User: Which surface of this bacterial phosphate transport regulator does my minibinder cover?

Target: MKFHLLPRNEDFFGLFVEVANRAHTASGHLYELFAGDGSRRPYWVEQIKRLEHEADGLTHEVVTRLDRTFITPIDREDIHLLSSDLDDVIDRIDAIARRAEIFRLQKAPKGVCELCDVLRQITAEIATAMSKLQAKDHIIDHCIEAKRLEEVGDAIYHAMLGKLFDEERDPIALIKWKEIYDKLEAAIDETEDVANDLESIVLKNA

Starting binder: GRAKRQRHLRQILDIGERQLESDEPLLYKVTALVVIIGREIPRATPDNRPRAERIHAELIALERRLQ

Predicted structure:
Amino acid sequence: MKFHLLPRNEDFFGLFVEVANRAHTASGHLYELFAGDGSRRPYWVEQIKRLEHEADGLTHEVVTRLDRTFITPIDREDIHLLSSDLDDVIDRIDAIARRAEIFRLQKAPKGVCELCDVLRQITAEIATAMSKLQAKDHIIDHCIEAKRLEEVGDAIYHAMLGKLFDEERDPIALIKWKEIYDKLEAAIDETEDVANDLESIVLKNA
Amino acid sequence: GRAKRQRHLRQILDIGERQLESDEPLLYKVTALVVIIGREIPRATPDNRPRAERIHAELIALERRLQ
């Protein structure tokens, strides 16, 4: 039998897990948004929007609980920073989805799906690390993998941006896809902030 | 981004220095710092790299003493 008299500070870690899982799910939906022929794009945009709204509500709950909690399991500043940086990941995913809808984009270049898959893998590592944060169990390995994947994404971004400029002959399409590439790279880069927050938390609270 | 990465590296190096100056350094923290700093050195700017390399080497030596 597990004791269910856990301290309320466990609720912070549960909230982080819920936001991280939604960011991971949203990144998967973003992949589907670009992998298809566009006919289902409004559906995927709506699913990502719902996840972002839920994550925003969970992030607000973190702030509300901080106001009510005198003793926190980790520094209040770190709780604020982690929750903010994590929420920014899914906010960026939502922004990409909305931009794709506005541009009425056609079939995505292969590099767009490749970057979405990198983002999906990174958010999976972050979600796993987040689930282990309370116990501080092997988190650093997941942060290292997230950062390795960020470097993979950076390499794909530069290669595919170059290919886009070499091969895309419609300057309007070029501008639209360049913006999508730039936003995907920014979302991947944002995940490094989350990994850094986790590293700092682990090192400070050992 | 790049600026945030270098700021994070400086924060990690500060933590590493505190372990090196400690009367009771913690093996698990030292081990984590060795890994983290080692990975960051290739990406470090000229401003940060010499400090990172020095602290990394000292932490490796400290890790060995604690094992």

Reply: It covers a helical face where the target's hydrophobic I140, I144 and L203 lie near charged residues, including K147, E151, E192 and E199. The binder meets it with its first two helices. Every residue numbered above 100 here is the target's, and the rest are the binder's. All structures and binding effects are computed, not measured, and may be mistaken.

User: What does G1A do? G1, at the binder's tip, makes a backbone hydrogen bond to the target's D189.

Reply: It is predicted to stabilize the complex greatly, and this variant becomes the working design. A1 only grazes D189, so the contacts don't explain the gain. Alanine may steady the start of helix 1, being less flexible than glycine.

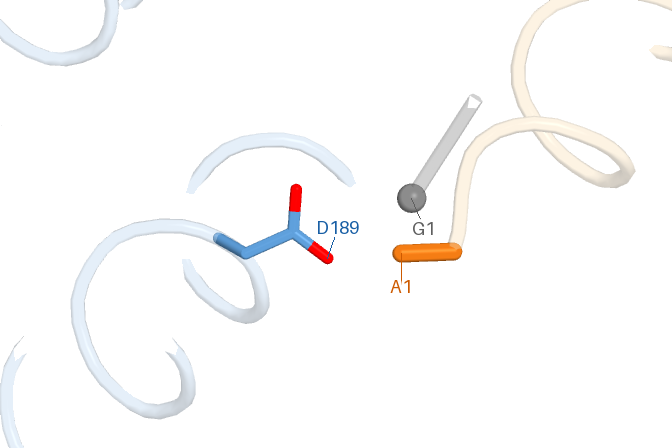
G1A beside the target's D189, with the old side chain gray, the new one orange and target residues blue. Here and below, any dashes link polar atoms that lie close in one sampled model; the text follows the consensus of the predictions, so the two can differ.

User: How about A32D with R39Y, both in helix 2? A32 touches I140, while R39 lies against R148 and forms a salt bridge with E151.

Reply: The pair is predicted to be very harmful, so it is dropped. No reliable binding arrangement emerges. A charge beside hydrophobic I140 could be costly, but this variant cannot separate the edits.

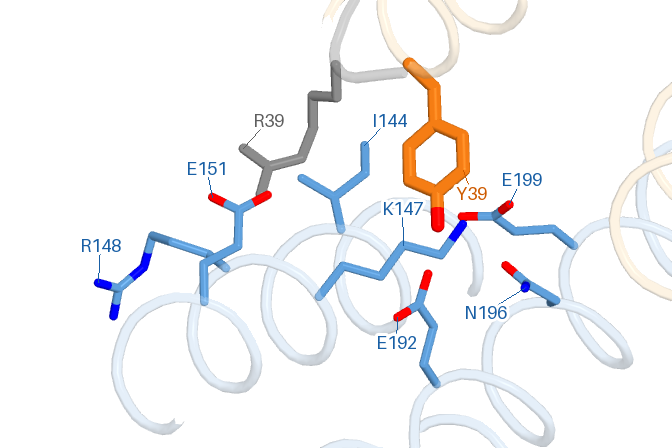
R39Y laid onto the earlier design's pose, near the target's I144, K147, R148 and E151.

User: And R39Y with Y28E? Y28, also in helix 2, just brushes I140 and V202.

Reply: Predicted affinity is much higher, and both edits enter the working design. E28 has no lasting target contact. Y39 rests against I144 and hydrogen-bonds to E151 and the backbone of R148, while the binder's R5 gains a salt bridge to E151. Tyrosine plausibly suits this mixed patch through its ring and hydroxyl, though the edits share the credit. Suspicion for the previous loss shifts to A32D.

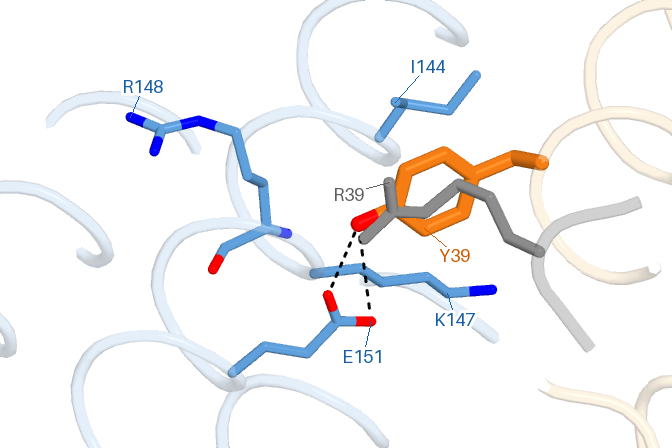
R39Y among the target's I144, K147, R148 and E151.

User: What happens with L33G and I36M in helix 2? Both old residues touch L203, and I36 also meets I140 and E199.

Reply: They are expected to hurt, and neither is kept. M36 retains those neighbors and adds V202, but G33 hardly reaches L203, and the binder's K29 loses its hold there. Reduced packing around L203 is a likely cost, and glycine may also loosen the helix.

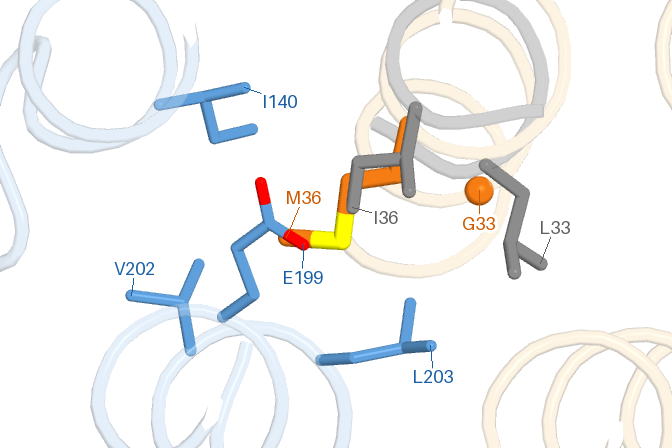
I36M and L33G with the target's I140, E199, V202 and L203.

User: What about Y39S, replacing the tyrosine that contacts I144, R148 and E151?

Reply: This edit is predicted to destabilize the complex severely, so Y39 stays. The binder adopts a different pose, with S39 making no consistent contact. Serine keeps a hydroxyl but presumably lacks the reach and packing surface that tyrosine supplies.

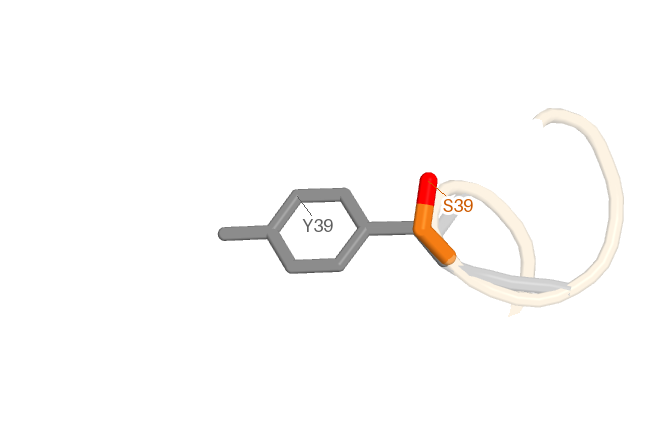
Y39S, with the old binder laid onto the new pose and no target residue close enough to draw.

User: Suppose the edits are R5E and L33F. R5, in helix 1, forms salt bridges with E150, E151 and E192, and L33 rests on L203.

Reply: Predicted affinity is far lower, and the working design stands. The variant finds no dependable pose. A glutamate facing that acidic cluster should be repelled, although the bulkier F33 could contribute too.

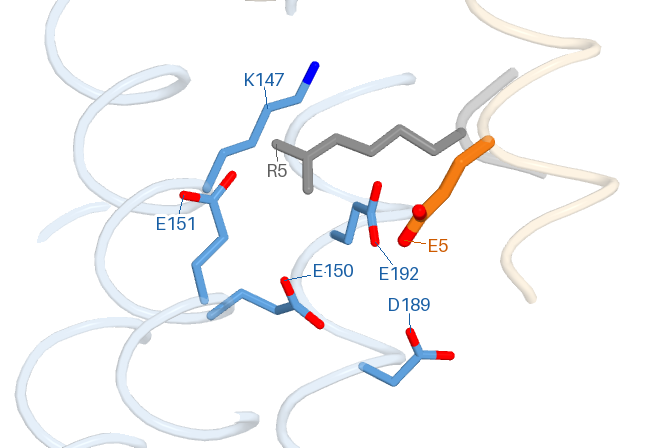
R5E laid onto the earlier design's pose, near the target's E150, E151 and E192.

User: How do R2F and I36F fare? R2, in helix 1, has no regular target contact, while I36 sits against I140, E199 and L203.

Reply: Together they are predicted to be harmful and are set aside. F2 stays off the target. F36 keeps the old contacts and adds I144, but the binder's K4 loses a salt bridge to D189, and K29 no longer nestles against L203. The larger ring may disturb the fit, though R2F could also matter.

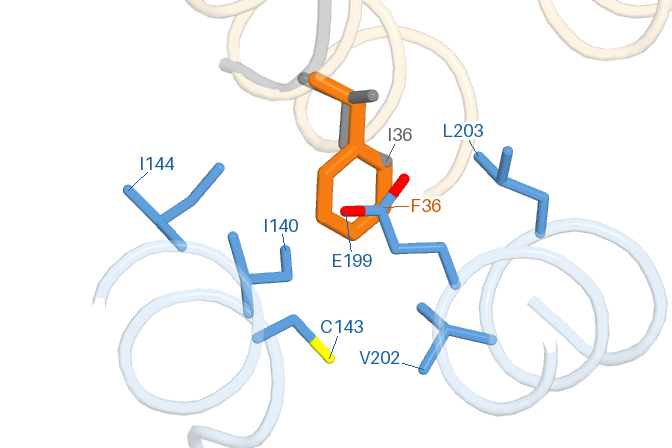
I36F with the target's I140, I144, E199 and L203.

User: What if I36G is paired with K29P? K29, in helix 2, touches L203 and A206 and hydrogen-bonds to the backbone of L203.

Reply: The pair is expected to hurt, so it is left out. Of those neighbors P29 keeps only A206, and G36 merely skims I140 and E199. Lost hydrophobic packing is a plausible cause, and both replacements can unsettle a helix.

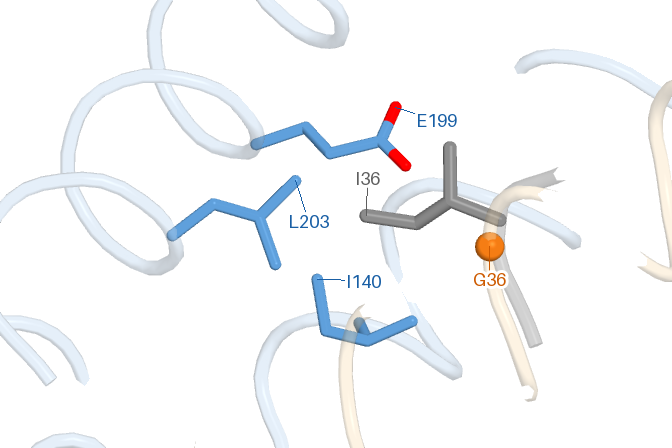
I36G with the target's I140, E199 and L203.

User: And I12V with K29V? I12, in helix 1, leans on L203, as K29 does.

Reply: Predicted affinity is higher, and both edits join the working design. V12 still meets L203, while V29 only brushes L203 and A206. The binder's H8 gains a hydrogen bond to S200, and K4 loses its D189 salt bridge. The smaller side chains may let the helices settle better, but the contacts give no clear explanation. The lysine's hydrogen bond appears dispensable.

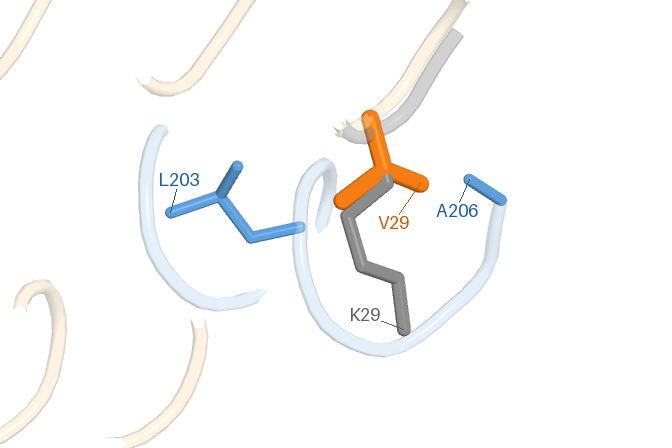
K29V beside the target's L203 and A206.

User: What comes of A1G with A32D? A1 lightly touches D189 and E192, and A32 lightly touches I140 and L203.

Reply: The variant is predicted to destabilize the complex strongly and is discarded. The pose shifts: G1 keeps its faint contacts, D32 has no stable partner, and V12 leaves L203. Both edits are suspect, since one reverses an earlier gain and the other brings charge to a hydrophobic patch.

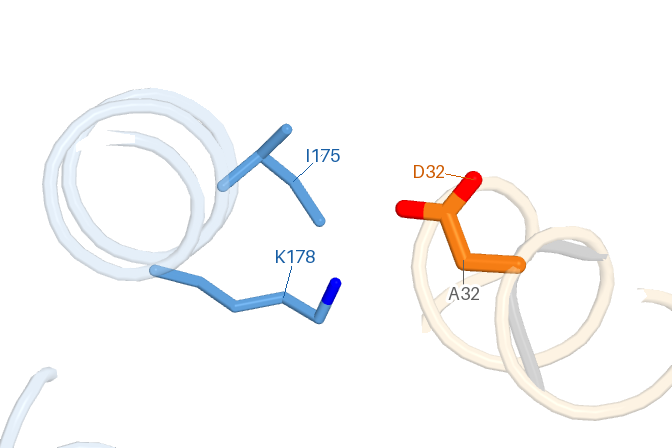
A32D, with the old binder laid onto the new pose, near the target's I175 and K178.

User: What does L26N do? L26 is in a binder loop and grazes A206.

Reply: It is predicted to be harmless, with no real gain, so the working design keeps L26. N26 grazes A206 too, suggesting that this peripheral spot needs no hydrophobic side chain.

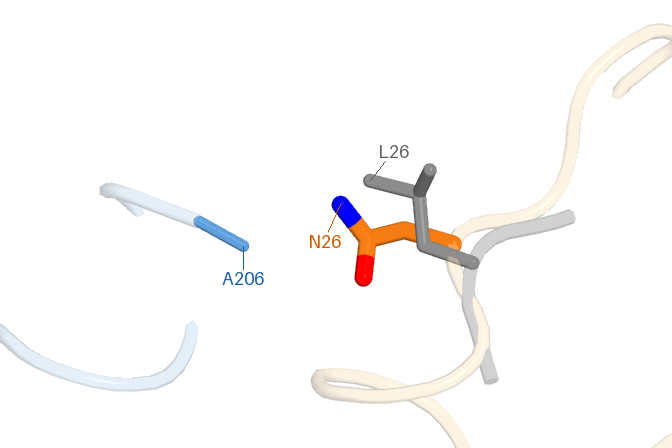
L26N beside the target's A206.

User: How about G38E in helix 2 and E63K in helix 3? Neither old residue has a persistent target contact.

Reply: Predicted affinity is essentially unchanged, and neither is adopted. The new side chains also stay off the target, which probably explains why their charges are tolerated.

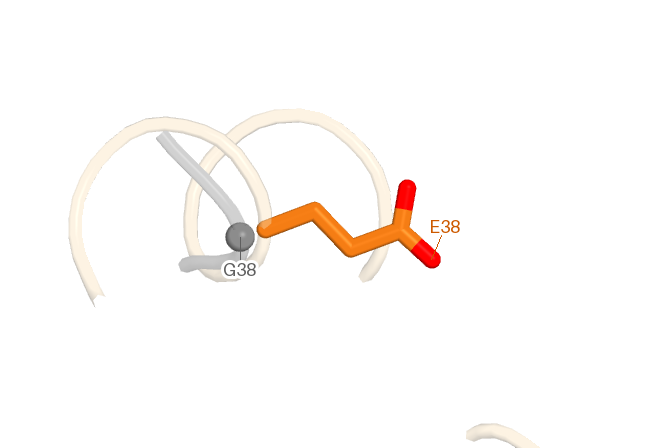
G38E, with no target residue close enough to draw.

User: And E63K, away from the interface, with A32D, at the edge of I140 and L203?

Reply: This combination is expected to hurt badly and is not kept. No trustworthy pose emerges. Since E63K is tolerated alongside G38E, aspartate at 32 is the likely cause: it would have to shed water beside hydrophobic residues. That fits all the A32D variants so far.

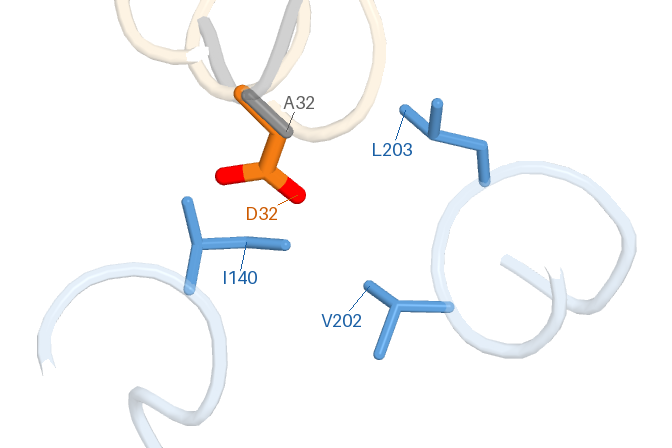
A32D laid onto the earlier design's pose, near the target's I140, V202 and L203.

User: What about A1G with T31I? A1 skims D189 and E192, and T31, in helix 2, makes no steady contact.

Reply: A large drop in affinity is predicted, so the working design stays. G1 regains its backbone hydrogen bond to D189 and I31 meets the target's P171, but the pose shifts and the binder's V35 leaves I140. The result fits a preference for alanine at position 1, though I31 may also pull the binder out of place.

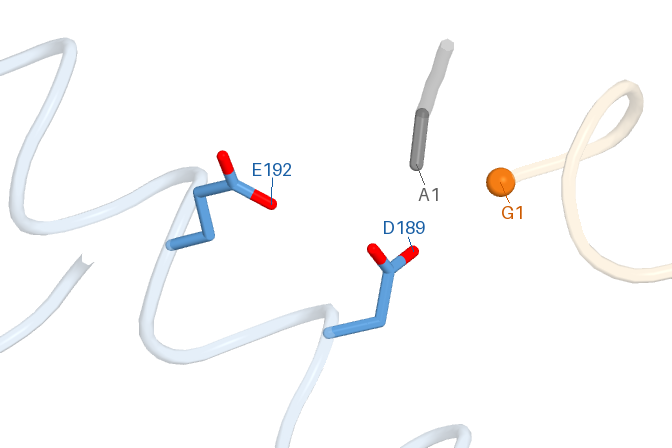
A1G beside the target's D189 and E192.

User: How do R5K and R43F fare? R5 forms salt bridges with E151 and E192, and R43, in helix 2, forms one with E151.

Reply: They are predicted to be harmful and are not carried forward. K5 bridges only to E192, F43 touches E151 without pairing charges, and Y39 loses its hydrogen bond to E151. Weaker polar bonding around that glutamate probably explains the loss, though neither edit is isolated.

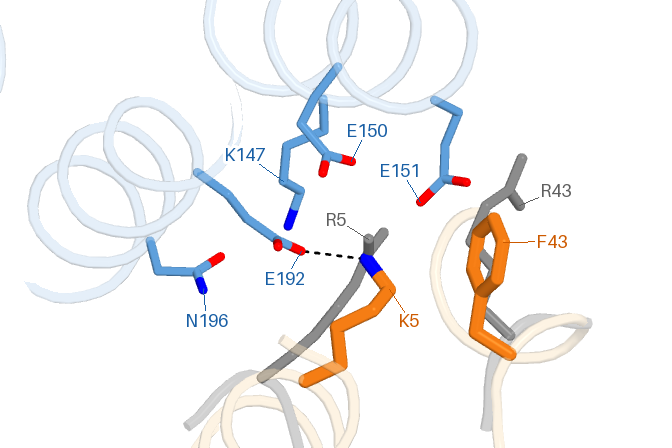
R5K and R43F with the target's K147, E150, E151 and E192.

User: Which design is best overall, and what does this target want?

Reply: The best carries G1A, I12V, Y28E, K29V and R39Y. Its modelled interface is confident, and its predicted affinity is far higher than the starting binder's.

Final binder: ARAKRQRHLRQVLDIGERQLESDEPLLEVVTALVVIIGYEIPRATPDNRPRAERIHAELIALERRLQ

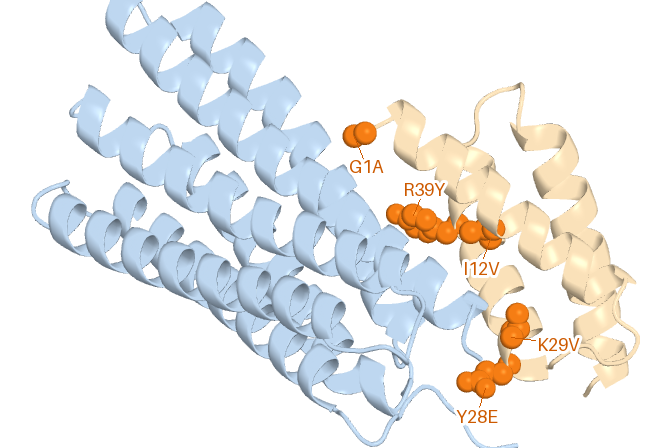
The final complex, with the target pale blue, the binder pale orange and side chains that differ from the start as orange spheres.

The predictions favor aliphatic side chains over the target's I140 and L203, supplied by the binder's V12, I15, L33, V35 and I36. They favor tyrosine at 39, packing against I144 and K147 while hydrogen-bonding to E151 and the backbone of R148. Around the acidic E151 and E192, they favor arginines at 5 and 43. The binder's K4 with D193, E40 with K147, and H8 with E199 and S200 complete the modelled interface, although no edit tests them.

Single edits give the firmest evidence, favoring alanine over glycine at 1 and tyrosine over serine at 39. Paired edits argue against aspartate at 32 and, less firmly, against glutamate at 5 or making 33 and 36 much smaller or bulkier. Positions 26, 38 and 63 look tolerant, with little predicted gain from the changes tried.